Target, a DUF1835 domain-containing protein from an Erysipelotrichia bacterium: MLNIIFINQQAYKDTLVGKELLHLLDKSVLLNTEWGCFTDYFDDISLNIALDNMVYNINNLLHSKKFENIIIGWSFEDVELINQLISHLDSEDAQITIFNLTDTTIENVTNYELLNKEYHKEYYTLQSTGQLVKMSYVDTTDCSAFKSAHILSMIIQ

Starting design, an 86-residue minibinder: HPQADKFIEQLQNADAGDLAGVYDLMEEVKAFAEKDKDKLSKKEKEDLRAAILGATLAVIYHDKSDTEEARNLIILMYEVSLELAN

Predicted starting complex, target first:
Amino acid sequence: MLNIIFINQQAYKDTLVGKELLHLLDKSVLLNTEWGCFTDYFDDISLNIALDNMVYNINNLLHSKKFENIIIGWSFEDVELINQLISHLDSEDAQITIFNLTDTTIENVTNYELLNKEYHKEYYTLQSTGQLVKMSYVDTTDCSAFKSAHILSMIIQ
Amino acid sequence: HPQADKFIEQLQNADAGDLAGVYDLMEEVKAFAEKDKDKLSKKEKEDLRAAILGATLAVIYHDKSDTEEARNLIILMYEVSLELAN
């Protein structure tokens, strides 16, 4: 089964979760959105360039038919852009999962309710293309990347 | 399946602070899965895997110091969950 897995990263420590998950999932590949466009002049234009680059890269991986698990480290502030990105992917046969990693020790996060969710939850709220998207909130407070990746892998598999 | 139901109850009631106890239980579940998983329905496998996930979360959140014992238990729980998925 083909999986497209978005990890919504809120802190630098979260960037290691995708690397650990890469080792746990068979036939997997990792893309990080930070690799698509790196500039001090980030605005709507550079964001669109980064999104276009991510669409191109993900579709290339999908068309290769080599990978069963495509892991995307999502570093953009607007997680709702994932729905826009999905609408451009050749992913009709894929299961799509979004993991929101939460950590109650992060002082600059304004959505307290999301940070207090300690449990794996399955939510079906984002059906932008008629595709079912699973969204889970995972409490990573005091969790190593090893622990966090194991939680994510058990949910996926 | 009565044995699977028993393991689910044991996992749901497991003491996350008793890592050796959870480990011994998971070795029993592993042996059961290796021998009898093909006798379980899809739903019975899913229910057992859900119980393993719940116990894994309890162990993860209880182990504040990232002990080697907890790490080895997490690996065992993951491996058994994978066995039941295949």
């Amino acid at each position: 089964m083909l999986n497209i897995i978005f990890i919504n990263q809120q802190a630098y420590k979260d960037t290691l979760v995708g690397k650990e998950l890469l080792h746990l999932l068979d036939k997997s590949v990792l893309l990080n959105t930070e690799w698509g466009c790196f500039t001090d002049y980030f605005d709507d234009i550079s964001l669109n360039i980064a999104l276009d680059n991510m669409v191109y890269n993900i579709n290339n991986l999908l068309h290769s038919k080599k990978f069963e698990n495509i892991i995307i480290g999502w570093s953009f502030e607007d997680v709702e852009l994932i729905n826009q990105l999905i609408s451009h992917l050749d992913s009709e046969d894929a299961q799509i999962t979004i993991f929101n990693l939460t950590d109650t020790t992060i002082e600059n996060v304004t959505n307290y309710e999301l940070l207090n969710k300690e449990y794996h939850k399955e939510y079906y709220t984002l059906q932008s293309t008629g595709q079912l998207v699973k969204m889970s909130y995972v409490d990573t407070t005091d969790c190593s990347a090893f622990k966090s990746a194991h939680i994510l892998s058990m949910i996926i598999q | 399946h009565p044995q699977a139901d028993k393991f689910i109850e044991q996992l749901q009631n497991a003491d996350a602070g008793d890592l050796a106890g959870v480990y011994d239980l998971m070795e029993e579940v592993k042996a059961f899965a290796e021998k009898d998983k093909d006798k379980l329905s899809k739903k019975e496998k899913e229910d057992l895997r859900a119980a393993i996930l719940g116990a894994t979360l309890a162990v993860i959140y209880h182990d504040k110091s990232d002990t080697e014992e907890a790490r080895n238990l997490i690996i065992l729980m993951y491996e058994v969950s994978l066995e039941l998925a295949n």

The site centres on a helical stretch of the target bearing Phe146, Lys147, His150, Ile151, Ser153, Met154 and Ile155. Around it lie helical Leu24, strand residues Val138 and Asp139, and loop residues Glu118, Tyr119, Asp142 to Ser144 and Gln157. The binder meets it with helices 3 and 4 and the loop between them.

All structures and outcomes here are computed predictions, and real binding may differ. Each trial mutates the baseline, the best binder so far. Leu24 and residues numbered above 100 belong to the target, and all others to the binder.

Q: Ile74, on helix 4, rests against the target's Phe146, Lys147 and His150. What does I74M do?

A: The design ranks far worse. Met74 keeps those neighbours, but the binder's Ile75 loses Phe146 and Tyr78 loses its hydrogen bond to Leu24. A longer, more flexible side chain may seat the helix less well.

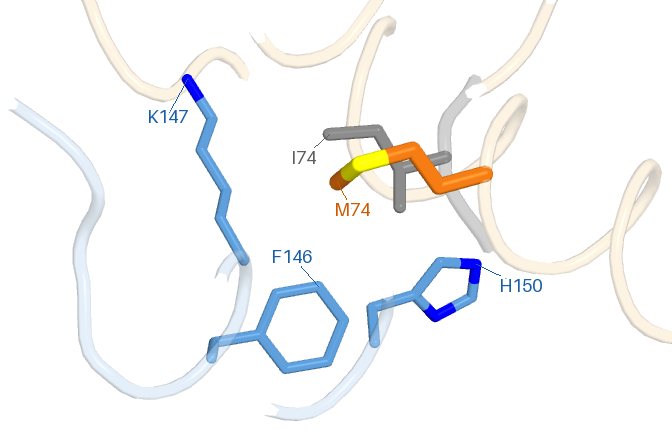
I74M beside target Phe146, Lys147 and His150, with the old side chain gray, the new one orange and target residues blue. These views use one predicted model apiece and draw its polar contacts as dashes; some don't hold up in repeat predictions, and the text doesn't count them.

Q: Tyr61, on helix 3, hydrogen-bonds to the backbone of target Glu118 and Asp139 and touches Asp139 and Cys143. Arg71, on helix 4, lies against Phe146. How does Y61H+R71V fare?

A: Predicted binding is reduced. Val71 still meets Phe146, while His61 keeps only the Asp139 contact. Histidine probably lacks tyrosine's reach, though either mutation could contribute.

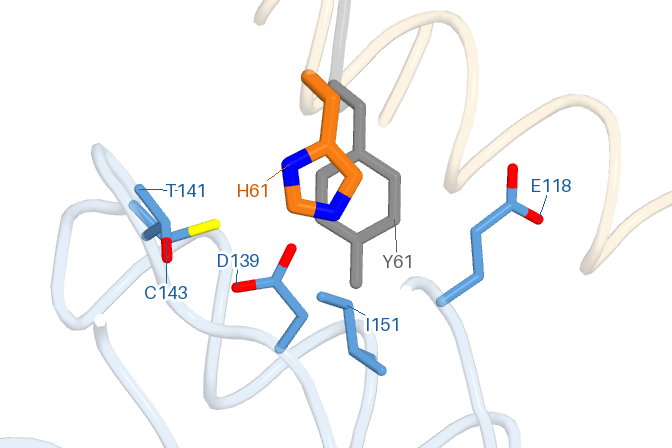
Y61H near target Glu118, Asp139 and Cys143.

Q: What about Y61L alone, replacing that ring and its hydroxyl?

A: The predicted effect is strongly negative, and the model cannot place the binder reliably. Leucine offers no side-chain hydrogen bond, which suggests that hydrophobicity alone is insufficient here.

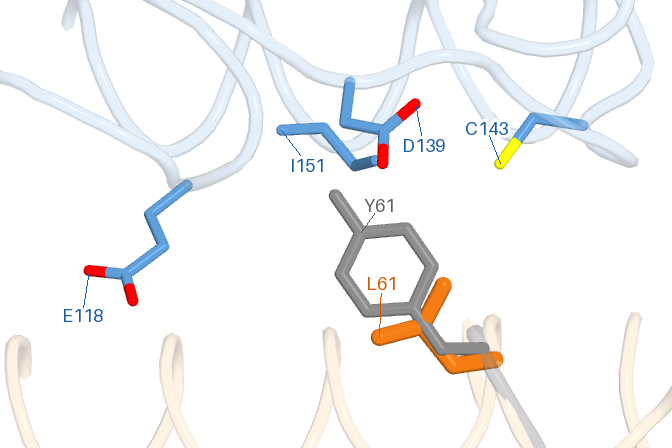
Y61L near target Glu118, Asp139, Cys143 and Ile151.

Q: The binder's loop residue Asp63 forms a salt bridge and a backbone hydrogen bond with target Lys147. Tyr78, on helix 4, lies along His150 and Met154 and hydrogen-bonds to Ser153, Gln157 and the Leu24 backbone. What follows from D63E+Y78F?

A: This is expected to be a much weaker binder, with no dependable pose. Losing the hydroxyl at 78 is a plausible cause, but the longer acid at 63 may share the blame.

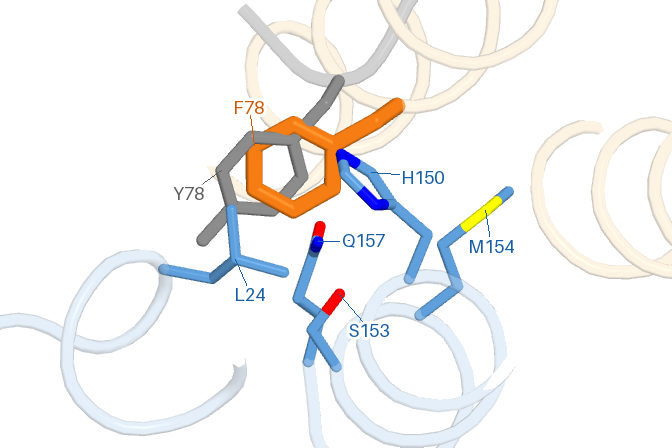
Y78F amid target Leu24, His150, Ser153, Met154 and Gln157.

Q: Ile60, on helix 3, sits against target Lys147 and Ile151, while Ala85, on helix 4, only grazes Gln157. What is the effect of I60L+A85L?

A: The pair is predicted to be very harmful, leaving the binding mode uncertain. Position 60 may need isoleucine's branching, or 85 may lack room for leucine.

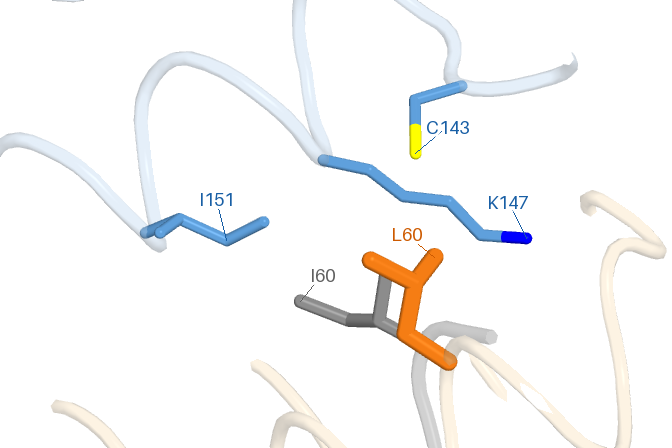
I60L overlaid on the baseline pose, near target Cys143, Lys147 and Ile151.

Q: Neither Glu27, on helix 2, nor Ala70, on helix 4, makes lasting contact with the target. What does E27Q+A70Q do?

A: It ranks better and becomes the baseline. Gln70 hydrogen-bonds to target Lys147, which loses its salt bridges to Asp63 and Asp66, and the binder's Lys64 now reaches Thr141, Asp142 and Cys143. The amide may suit Lys147, although Gln27, still off the interface, could also help by removing a negative charge.

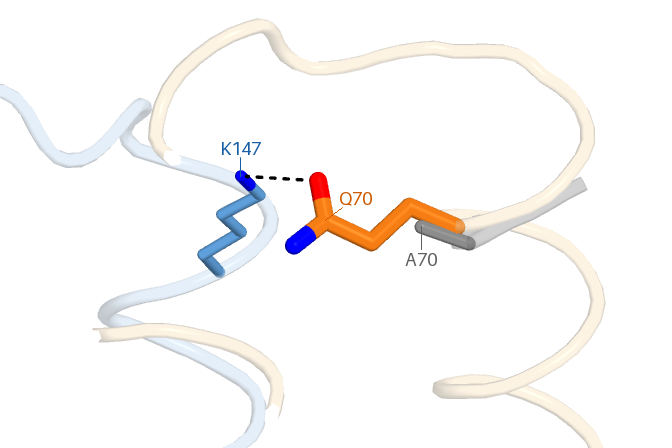
A70Q beside target Lys147.

Q: Arg71 and Ile74 both touch target Phe146, and Ile74 also meets Lys147 and His150. How does R71F+I74R compare?

A: Predicted binding is sharply reduced, and no trustworthy complex emerges. Arg74 would put a long, positive side chain next to Lys147, a likely problem, though not separable from Phe71.

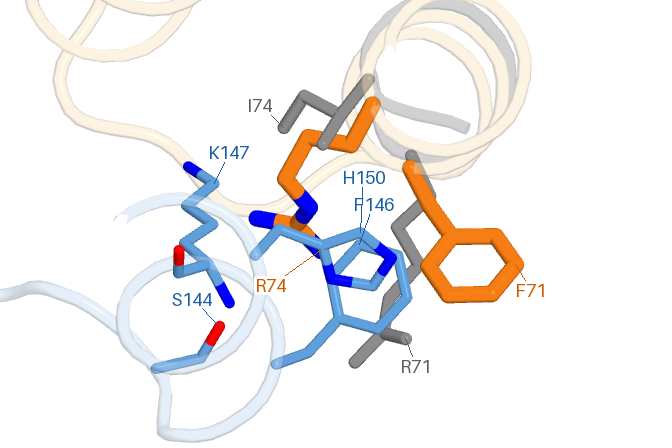
R71F+I74R overlaid on the baseline pose, near target Ser144, Phe146, Lys147 and His150.

Q: And I74V, which keeps the branch but removes one carbon from that same spot?

A: It ranks worse. Val74 touches His150 but no longer Phe146 or Lys147, so it appears too short to fill the space.

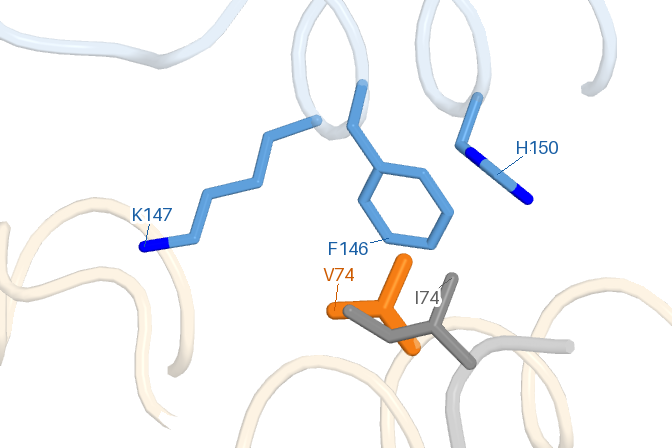
I74V beside target Phe146, Lys147 and His150.

Q: Tyr78 spans target Leu24, His150, Ser153, Met154 and Gln157. What happens with Y78R?

A: Predicted binding is improved, and Arg78 is carried forward. It keeps the hydrogen bonds to Ser153, Gln157 and the Leu24 backbone, and still lies along His150 and Met154. A long stem with a hydrogen-donating tip seems to suit this spot, though such similar contacts do not explain the gain.

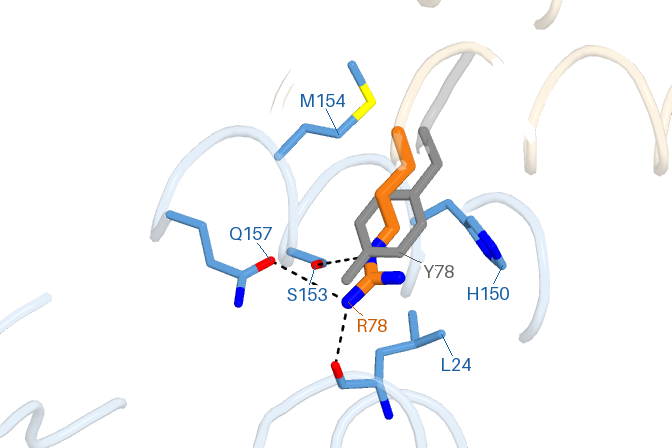
Y78R amid target Leu24, His150, Ser153, Met154 and Gln157.

Q: Asp63 now holds target Lys147 through a backbone hydrogen bond, and Arg78 links Leu24, Ser153 and Gln157. What does D63E+R78Q do?

A: The design ranks far worse. Glu63 keeps its bond, while Gln78 retains Ser153 but loses Leu24 and Gln157. That points to glutamine's shorter reach, without clearing Glu63.

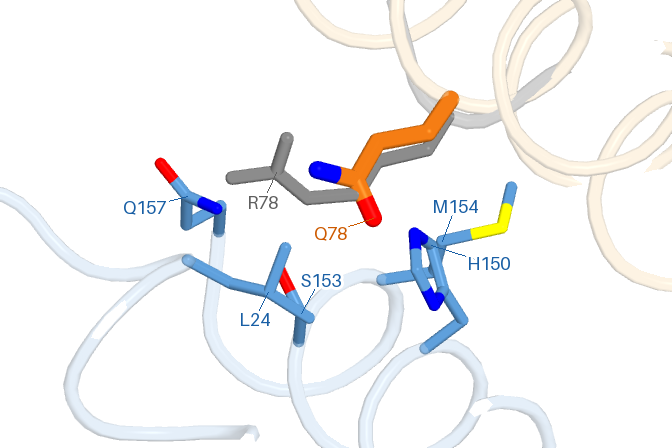
R78Q amid target Leu24, His150, Ser153, Met154 and Gln157.

Q: On helix 3, Leu53 covers target Met154 and Ile155, and Leu57 touches Tyr119 and Ile151. How does L53N+L57D fare?

A: The predicted effect is strongly negative, and the binder shifts position. Asp57 hydrogen-bonds to Tyr119, but the mutated residues lose Ile151 and Ile155. Polar groups are probably costly to bury on this greasy patch.

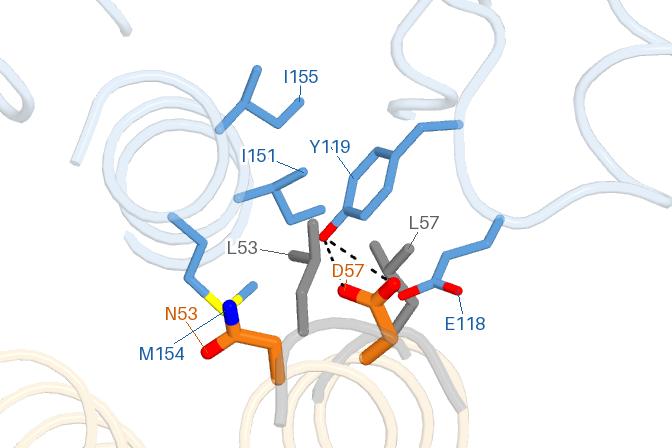
L53N+L57D near target Tyr119, Ile151, Met154 and Ile155.

Q: Arg49, on helix 3, hydrogen-bonds to the backbone of target Gln157, and Leu82, on helix 4, leans on the same residue. What comes of R49I+L82I?

A: A weaker binder is expected. Ile49 leaves the interface and Ile82 only brushes Gln157, so together they likely loosen the hold on the target's C-terminus.

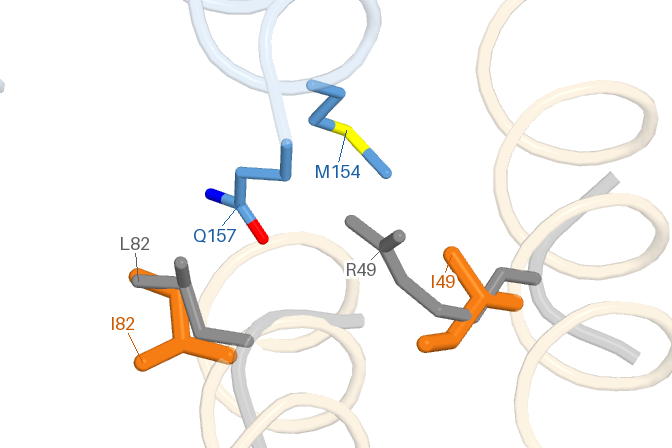
R49I+L82I near target Met154 and Gln157.

Q: Tyr61 bonds to the target's Asp139 backbone and touches Cys143, while Arg71 meets Phe146. What about Y61W+R71F?

A: The pair is predicted to be harmful. Phe71 contacts Phe146 and Lys147, but Ile74 loses Phe146, and Trp61 gives up both the hydrogen bond and Cys143. As with histidine and leucine, the missing hydroxyl may matter, though Phe71 could contribute.

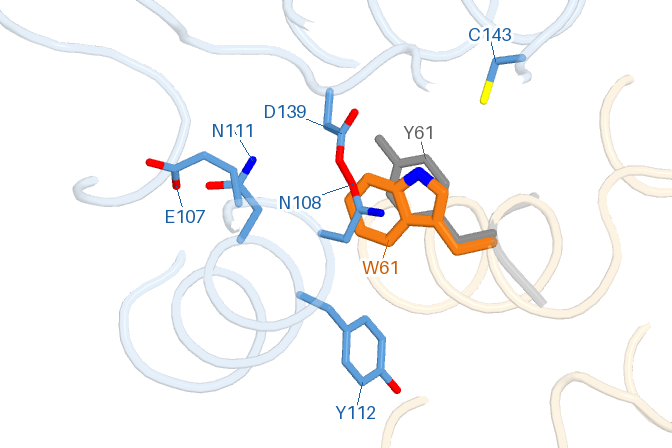
Y61W near target Asp139 and Cys143, with the baseline binder overlaid on the new pose.

Q: Arg49 bonds to target Gln157, and Ile74 nestles among Phe146, Lys147 and His150. What is the result of R49G+I74Y?

A: Predicted binding is greatly reduced. Gly49 makes no lasting contact. Tyr74 keeps its neighbours, but Gln70 loses Lys147 and Ile75 loses Phe146. The ring may crowd the interface, and glycine may also weaken helix 3.

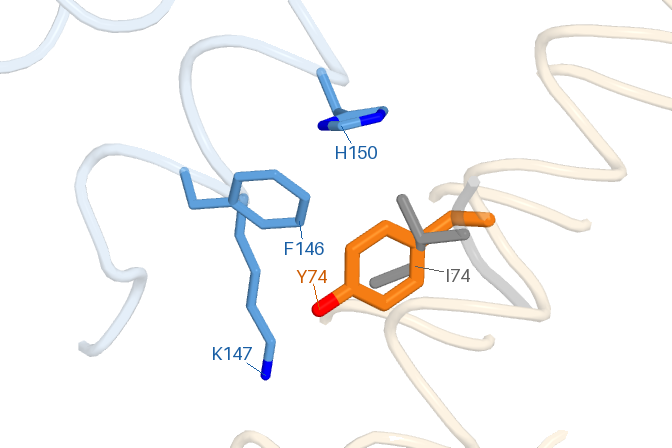
I74Y beside target Phe146, Lys147 and His150.

Q: Arg78 hydrogen-bonds to target Ser153, Gln157 and the Leu24 backbone. What does reversing its charge with R78E do?

A: It ranks worse. Glu78 bonds to His150 and Ser153 but loses Leu24 and Gln157. The carboxylate is shorter and cannot donate to a backbone carbonyl, which probably explains the loss.

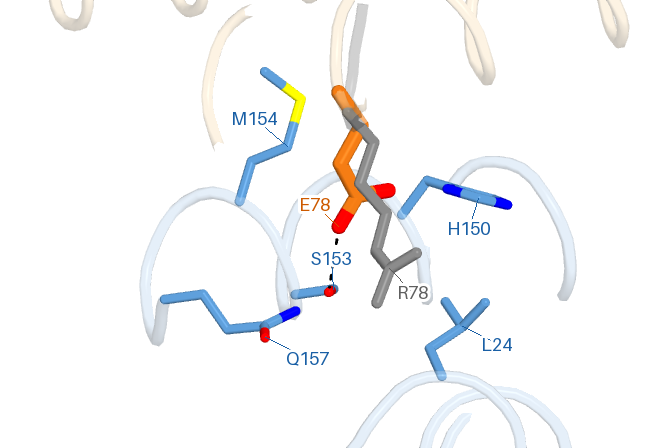
R78E amid target Leu24, His150, Ser153, Met154 and Gln157.

Q: In the binder's loop, Lys64 bonds to the target's Thr141 backbone and touches Asp142, while Asp66 only skims Ser144 and Lys147. How does K64P+D66E fare?

A: The predicted effect is positive, and both mutations are kept. Pro64 stays against Asp142, and its backbone bonds to Lys147. Glu66 hydrogen-bonds to Ser144 and rests on Phe146 and Lys147. Proline may stiffen the loop while glutamate extends its reach, but their shares are unknown.

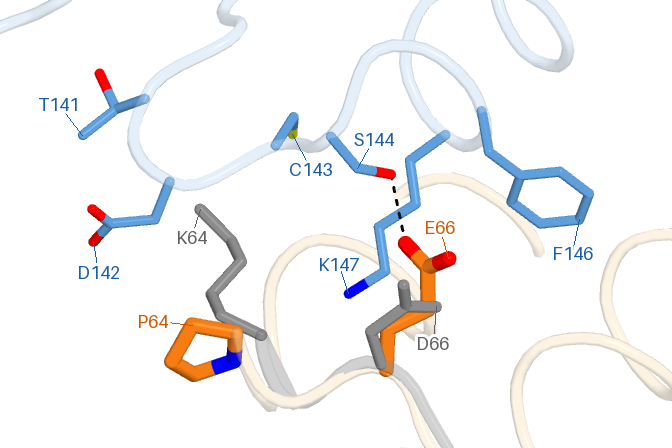
K64P+D66E near target Asp142, Ser144, Phe146 and Lys147.

The best design carries E27Q+K64P+D66E+A70Q+Y78R. It ranks far better than the start, and its interface is predicted with confidence.

Final sequence: HPQADKFIEQLQNADAGDLAGVYDLMQEVKAFAEKDKDKLSKKEKEDLRAAILGATLAVIYHDPSETEEQRNLIILMREVSLELAN

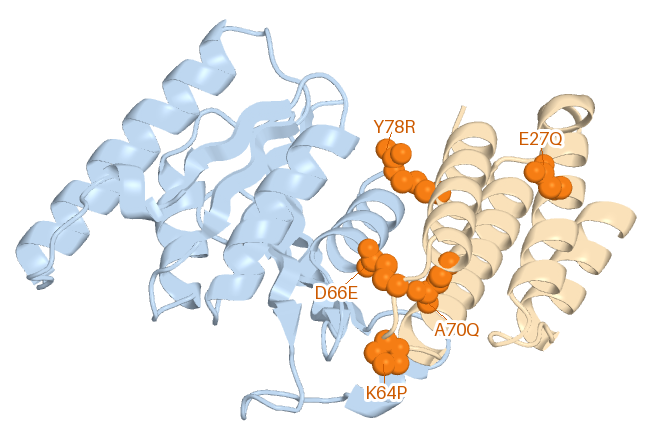
The final complex, with the target pale blue, the binder pale orange and side chains that differ from the start as orange spheres.

The predictions favor a closely fitted hydrophobic centre. Ile74 suits the space among target Phe146, Lys147 and His150, and the best design retains Leu53, Leu57 and Ile60 over the patch formed by Tyr119, Ile151 and Met154. Around this centre, they favor long hydrogen-bond donors: Tyr61 toward the Asp139 backbone, Arg78 toward Leu24, Ser153 and Gln157, and probably Arg49 toward Gln157. Target Lys147 appears well served by Gln70 and a loop containing Pro64 and Glu66, although these were tested only in pairs.

The changes to avoid, by the same predictions, are resizing position 74, putting polar residues at 53 and 57 together, replacing Tyr61, and giving position 78 a short or acidic side chain.